# Design review: a nanobody against ribosomal protein uL18

The target was large ribosomal subunit protein uL18.

Target sequence: MITKVDRNAVRKKRHARIRKKIFGTTERPRLSVFRSNKHIYAQIIDDTKSATIVSASTLDKEFGLDSTNNIEAAKKVGELVAKRALEKGIKQVVFDRGGYLYHGRVKALADAAREAGLEF

Starting nanobody, numbered sequentially rather than by an antibody scheme: QVQLVESGGGLVQAGGTLKLSCAASGSTSNILVMAWYRQAPGKQRELVASIDSEDDTEYADSVKGRFTISKDNAENTLYLRMNSLKPEDTAVYYCKALIRRGELYYDYWGQGTQVTVSS

The predicted pose of the binder on its target:
């Protein structure tokens, strides 16, 4: 068989489209953002496998800033997740703003990730 | 693995109150954050409220003052008390858990519970 049959991936992708859900593939995984009052989290997810490929957050040892929930923290997390993605050969993602408006910390994270080399 | 099961949805008149529950089972000790999301027909899923392991909460502007997120660690259950419901609150409500496994963060989602607010 020349082409691997990935029935689970096809089903998940169709399901996501019906629900108007952003969906990441192995070739172009989903950059997802979550923030709480204290922390900012980023994940790059292959939705066809339900697997996180790389992550970064203000909880990481490599984060290195005193403040964890401002624009500068968001930029650092965006930079970290992008560098880790590039180290794994991931250059193209689809951005999932996680139900947040595209401004402030969410935008700063996305901008920093692009500046570090991710395309989206 | 963590499994999340939502309950408590239903049909309610505008101005009414509902309380949603999300029972978590499995490897729940690594949960960093729990949250409620909702998705109205034809719209993207949006964050409603979140609570972390230190009980710090965050709410979407559209629900502040009307909704309250809480958890019961002994029962591994997340709650959303929804007061002053509006037709605009009609959606499928989903529970999410953010879990740390080693160096990676994972999202686990429930199946959702329908909330319908009639005028």
């Amino acid at each position: 068989m020349i082409t691997k049959v990935d029935r689970n991936a096809v089903r998940k992708k169709r399901h996501a489209r019906i629900r108007k859900k952003i969906f990441g593939t192995t070739e172009r995984p989903r950059l997802s953002v979550f923030r709480s009052n204290k922390h900012i989290y980023a994940q790059i997810i292959d939705d066809t496998k339900s697997a996180t490929i790389v992550s970064a957050s203000t909880l990481d040892k490599e984060f290195g800033l005193d403040s964890t929930n401002n624009i500068e923290a968001a930029k650092k997390v965006g930079e970290l997740v992008a560098k880790r993605a590039l180290e794994k050969g991931i250059k193209q993602v689809v951005f999932d703003r996680g139900g947040y408006l595209y401004h402030g910390r969410v935008k700063a994270l996305a901008d920093a990730a692009r500046e570090a080399g991710l395309e989206f | 693995q963590v499994q999340l099961v939502e309950s408590g949805g239903g049909l309610v008149q505008a101005g009414g109150t509902l309380k949603l529950s999300c029972a978590a089972s499995g490897s729940t000790s690594n949960i960093l954050v729990m949250a409620w999301y909702r998705q109205a027909p034809g719209k993207q899923r949006e964050l409603v409220a979140s609570i972390d392991s230190e009980d710090d909460t965050e709410y979407a502007d559209s629900v502040k003052g009307r909704f309250t997120i809480s958890k019961d660690n002994a029962e591994n259950t997340l709650y959303l008390r929804m007061n002053s419901l509006k037709p605009e609150d009609t959606a499928v409500y989903y529970c999410k858990a953010l879990i740390r496994r080693g160096e990676l963060y994972y999202d686990y989602w429930g199946q959702g519970t329908q909330v319908t607010v009639s005028s």

All structures and binding effects described here came from computation, not measurement.

## Round 1: D56E+Y105R

Compared with the starting design, the binder carrying D56E+Y105R showed a large predicted loss of affinity. In CDR2, D56 had formed a salt bridge with target K38. In CDR3, Y105 had lain against target Y41, Q43, S55 and S57 and hydrogen-bonded to T52, S55, S57 and D60. The variant could not be placed reliably. A charged arginine may have suited that snug site poorly, though D56E was not tested separately.

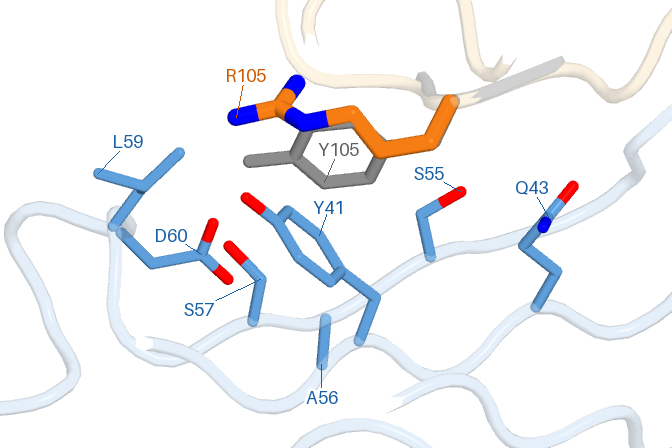
Y105R laid onto the parent's pose, with the old side chain gray, the new one orange and target residues including Y41, Q43 and D60 blue. In every panel, a dashed line is a polar contact in that particular model; only those that persist from model to model count as bonds in the text.

## Round 2: Y105L

The Y105L variant was predicted to gain affinity and became the parent. Leucine gave up the hydrogen bonds to target S57 and D60 but still packed against Y41, Q43 and S55. Its backbone kept the bonds to target T52 and S55 and added one to Q43, while binder L32 reached target L59. A compact hydrophobic side chain probably let the neighboring surfaces fit more closely.

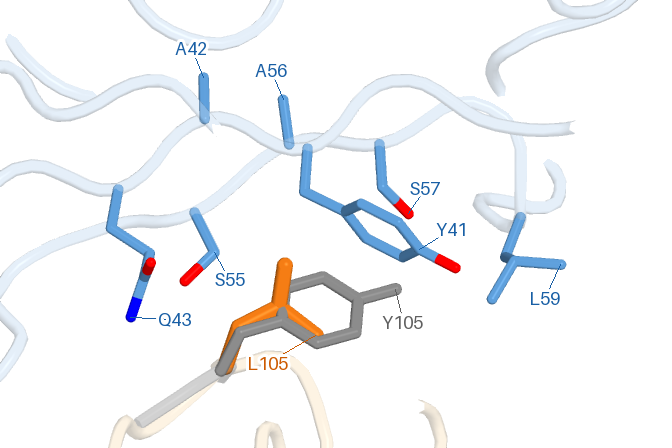
Y105L with target Y41, Q43, S55 and L59.

## Round 3: E58D+L105W+D107N

Introducing E58D+L105W+D107N sharply lowered predicted binding, and no dependable pose emerged. Binder E58 had hydrogen-bonded to the backbone of target N37, while binder D107 had only grazed target Q43. Tryptophan may have crowded the leucine's site, or the shorter aspartate may have fallen out of reach.

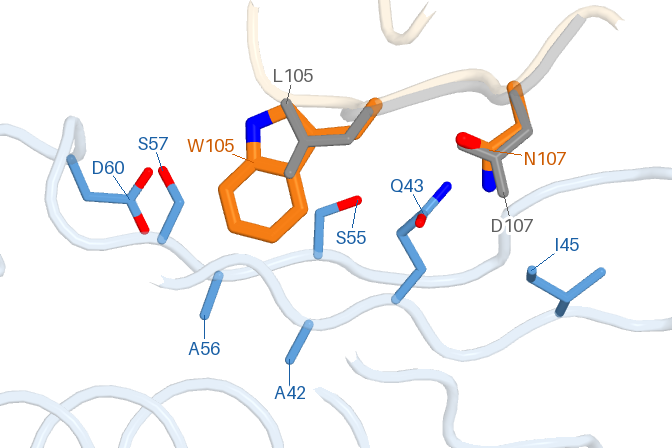
L105W and D107N laid onto the parent's pose, near target Q43, I45 and S55.

## Round 4: L105Q+Y106N

The modelled interaction of the L105Q+Y106N variant was much weaker than the parent's, with no settled binding position. Both substitutions put polar amides where CDR3 had packed against the target's strands, L105 around Y41 and Y106 on T52. Losing that nonpolar surface was a plausible cause.

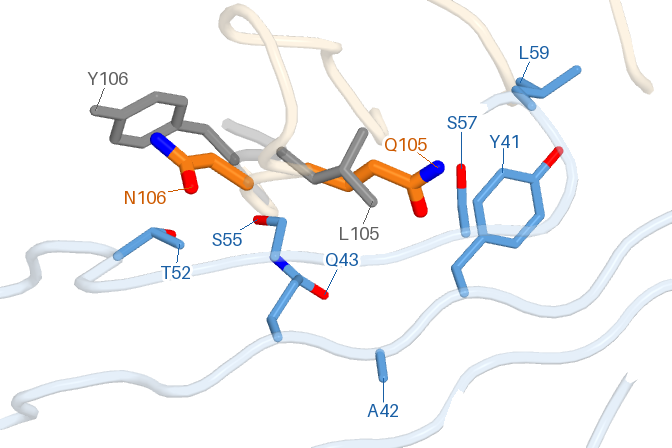
L105Q and Y106N laid onto the parent's pose, near target Y41, Q43 and T52.

## Round 5: E58Q+Y106W

For the E58Q+Y106W variant, predicted affinity rose, and both substitutions were kept. The hydrogen bond from binder position 58 moved from the backbone of target N37 to that of R35, and binder D56 now touched and hydrogen-bonded to N37. Binder W106 rested on target A51 instead of T52. An amide can donate as well as accept hydrogen bonds, and an indole offers a broader packing face, so either could have helped.

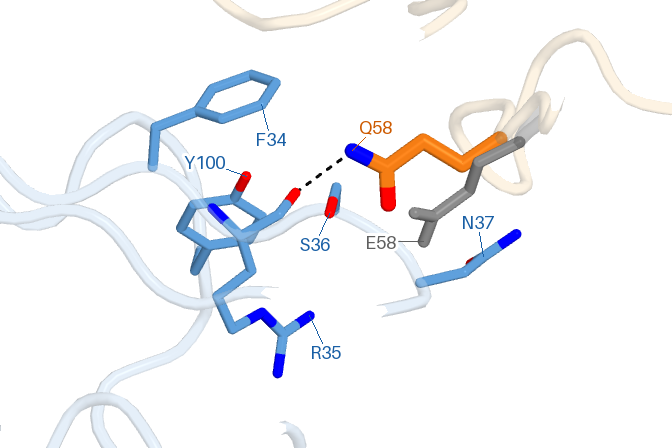
E58Q with target R35, S36 and N37.

## Round 6: D56S+L98R+L104V

In comparison to the parent, the binder carrying D56S+L98R+L104V showed a steep drop in predicted affinity and could not be positioned with confidence. Binder D56 had engaged target N37, while L98 and L104 had covered target Y41 and V54. Putting a charge at the hydrophobic Y41 contact looked costly, but the two shortened side chains may have contributed.

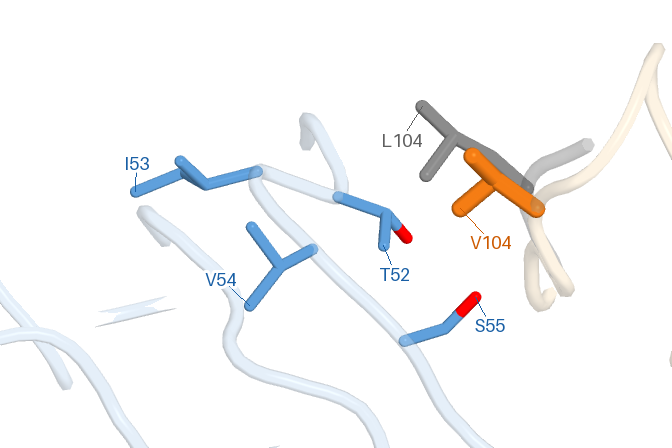
L104V laid onto the parent's pose, near target T52 and V54.

## Round 7: T57N+L104V+L105M

The T57N+L104V+L105M variant was predicted to lose much of its affinity. Binder N57 retained the backbone bond to target N37, V104 touched target T52 as well as V54, and M105 kept leucine's contacts while reaching target S57. The contacts did not explain the loss.

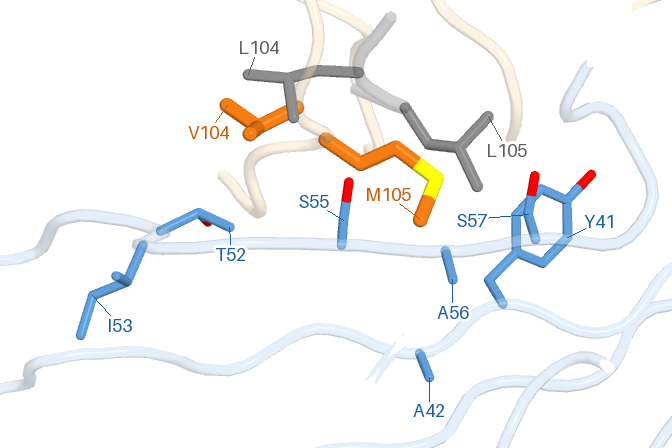
L105M and L104V with target Y41, T52, S55 and S57.

## Round 8: R100S

Introducing R100S greatly reduced predicted binding and left the pose uncertain. In CDR3, R100 had leaned on target L59, which serine was probably too short to reach. Since this substitution stood alone, the loss could be traced to that position.

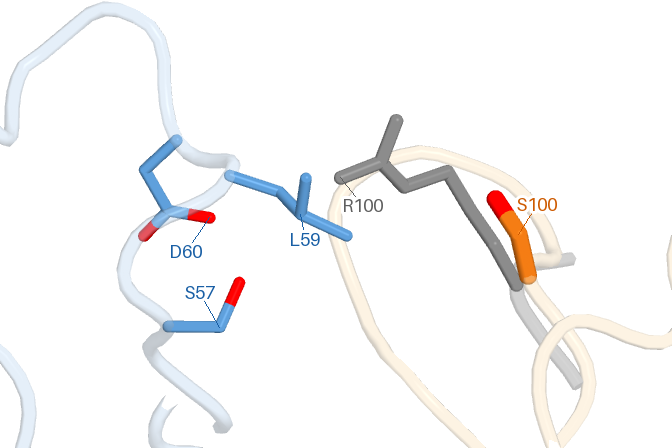
R100S laid onto the parent's pose, near target S57, L59 and D60.

## Round 9: D107S

The interaction made by the D107S variant gained predicted strength, and the serine was carried forward. Both residues hydrogen-bonded to target Q43. A small neutral hydroxyl may have provided that bond without the cost of stripping water from a carboxylate.

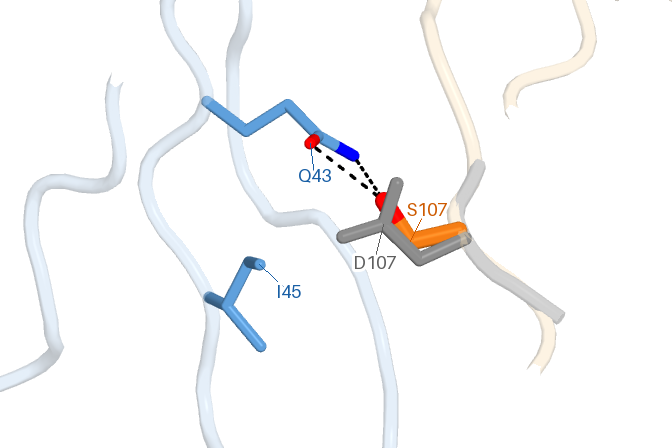
D107S with target Q43 and I45.

## Round 10: E54D+Q58D+W106Y

For the E54D+Q58D+W106Y variant, predicted affinity fell heavily. Binder D54 preserved the salt bridge to target K38, but D58 lost the bond to the target's R35 backbone and sat against N37. Binder Y106 shifted from target A51 back to T52. New contacts with target F34, K38 and S55 did not compensate, which fitted the view that Q58, W106 or both mattered.

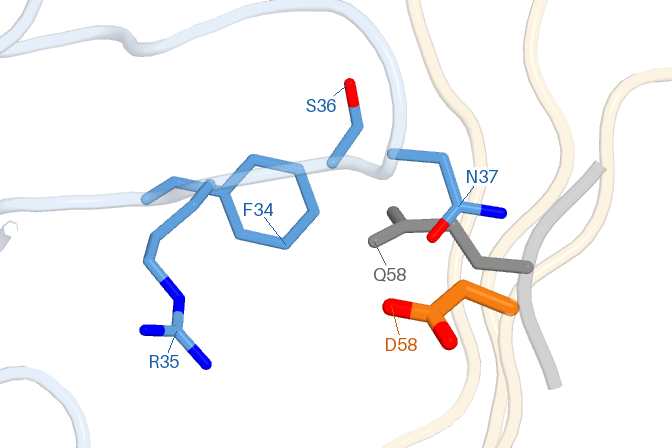
Q58D with target R35, S36 and N37.

## Round 11: S50N+L104F+S107F

Relative to the parent, the binder carrying S50N+L104F+S107F showed a large predicted loss of affinity, with no trustworthy pose. Binder S50 had only brushed target F34, L104 had packed against target V54, and S107 had bonded to target Q43. Every replacement was bulkier, suggesting crowding, and phenylalanine had no hydroxyl to offer Q43.

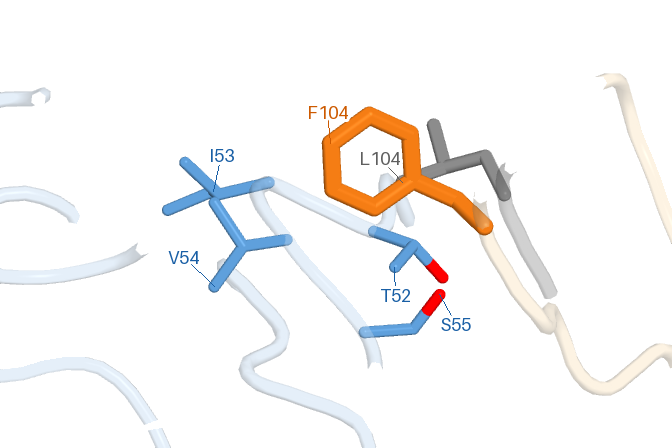
L104F laid onto the parent's pose, near target T52, I53 and V54.

## Round 12: E54K+Q58E

The E54K+Q58E variant was expected to bind far more weakly. Reversing the charge at binder position 54 removed the salt bridge to target K38 and left no lasting contact. Binder E58 merely skimmed target R35, S36 and N37, without glutamine's bond to the R35 backbone. Either loss could have loosened CDR2.

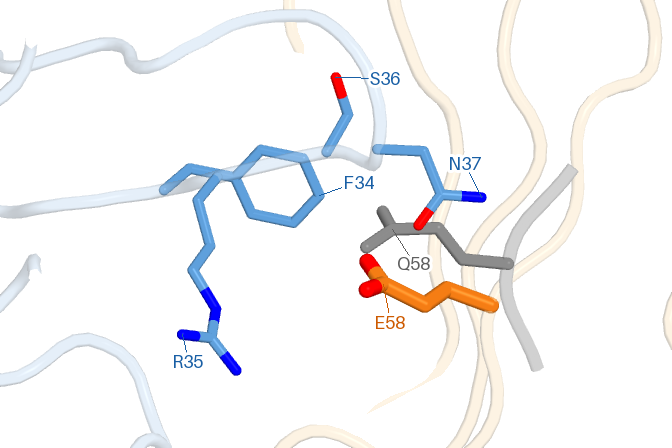
Q58E with target R35, S36 and N37.

## Round 13: V33L+S50V+S107G

Introducing V33L+S50V+S107G lowered predicted binding severely, and no clear binding mode remained. In CDR1, V33 had fitted against target F34 and Y41, with binder S50 at the edge of F34. Enlarging both may have overfilled this aromatic patch, while glycine removed the hydroxyl facing target Q43.

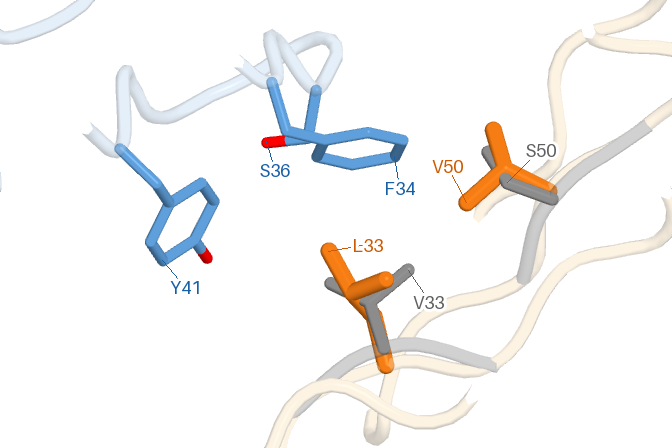
V33L and S50V laid onto the parent's pose, near target F34, S36 and Y41.

## Round 14: R100P

The R100P variant's modelled interaction was far weaker than the parent's. Binder R100 had packed against target L59 and, in this parent, formed a salt bridge with D60; proline held neither. Binder L105 also lost its packing against target Q43, while L104 picked up target I53. As with serine, lost reach was a likely factor, and proline may also have distorted CDR3.

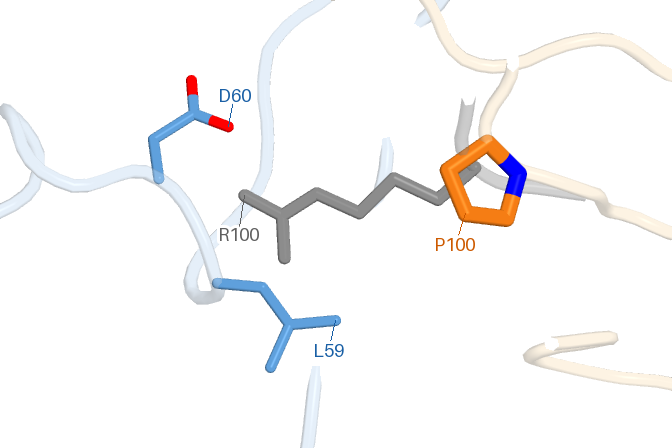
R100P with target L59 and D60.

## Round 15: M34S+S53Y+T57I

For the M34S+S53Y+T57I variant, predicted affinity rose, making it the parent. Binder Y53 reached target L59, where serine had made no steady contact. Binder I57 kept the backbone bond to target N37, and binder position 34 stayed off the target. Covering the hydrophobic L59 was the most visible explanation, though S53Y was not isolated. The gain came despite losing the salt bridge from binder R100 to target D60.

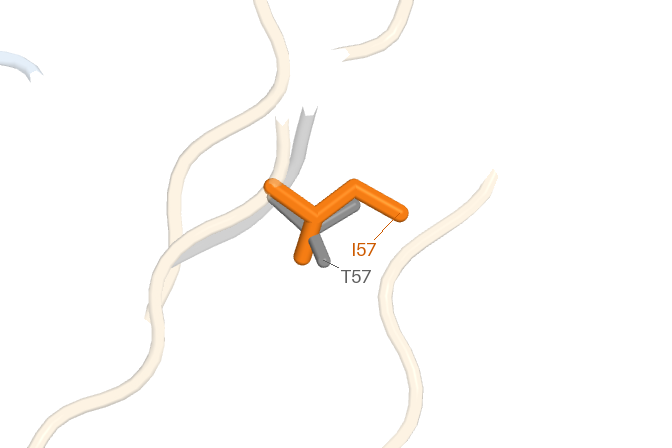
T57I, with no target residue close enough to be drawn.

## Round 16: V33I+Q58Y+L105S

Against the parent, the binder carrying V33I+Q58Y+L105S showed a major predicted loss of affinity and could not be placed reliably. The substitutions altered the binder's contacts with target F34 and Y41, the R35 backbone and the site around Q43. Serine probably left the leucine's space unfilled, although added bulk at binder positions 33 and 58 could also have hurt.

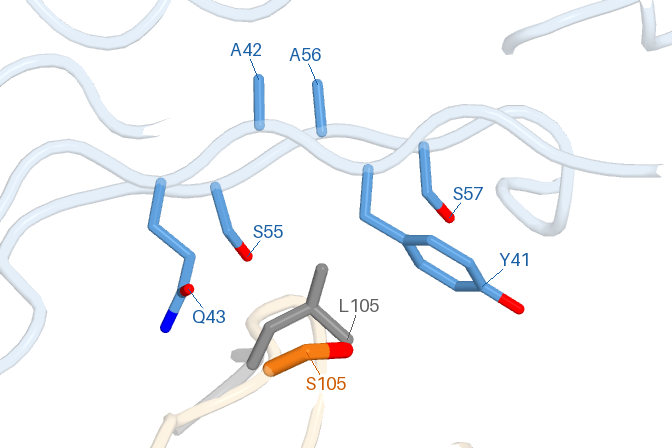
L105S laid onto the parent's pose, near target Y41, Q43 and S55.

## Round 17: E54Y+L105Y

The E54Y+L105Y variant was predicted to lose affinity, and the parent was retained. Binder Y54 lost the salt bridge to target K38. Binder Y105 kept the backbone bonds and regained hydrogen bonds to target S57 and D60, but traded packing on Y41 and Q43 for A56 and S57. Binder L32 came off target L59, mirroring round 2 and suggesting that tyrosine at 105 hindered that contact.

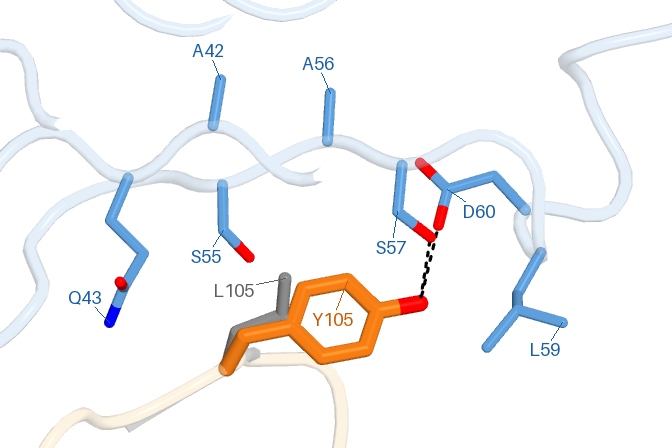
L105Y with target Q43, A56, S57 and D60.

## The final design

The best design came from round 15 and carried M34S+S53Y+T57I+E58Q+Y105L+Y106W+D107S. It was predicted to bind far better than the start, with a confidently modelled interface.

Final sequence: QVQLVESGGGLVQAGGTLKLSCAASGSTSNILVSAWYRQAPGKQRELVASIDYEDDIQYADSVKGRFTISKDNAENTLYLRMNSLKPEDTAVYYCKALIRRGELLWSYWGQGTQVTVSS

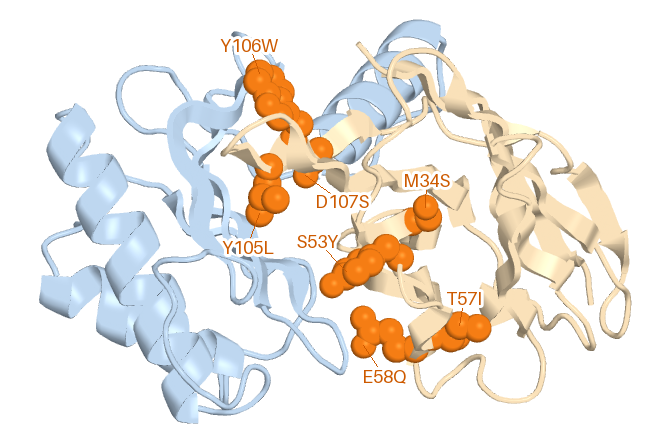
The whole final complex, with the target pale blue, the binder pale orange and side chains that differ from the start as orange spheres.

## What this target wants

The predictions favored hydrophobic cover for target F34, Y41 and L59, supplied by binder L32, V33, L47, Y53 and L98. Along the target's strands, they favored leucine at binder position 105, with backbone bonds to Q43, T52 and S55. Beside it, binder L104 and W106 packed on target V54 and A51, and a small neutral S107 bonded to target Q43.

Toward the target's R35 to K38 segment, the favored CDR2 was polar: an acid at 54 for K38, D56 and the backbone of 57 for N37, and glutamine at 58 for the R35 backbone.

The predictions argued most directly against replacing binder R100 with serine or proline, even though it was not among the final design's main contacts. Variants with polar, charged or larger residues at 105, added bulk at 33 or 50, or no acid at 54 also fared worse. Most of that evidence came from combined substitutions, so it offered weaker guidance on any single position.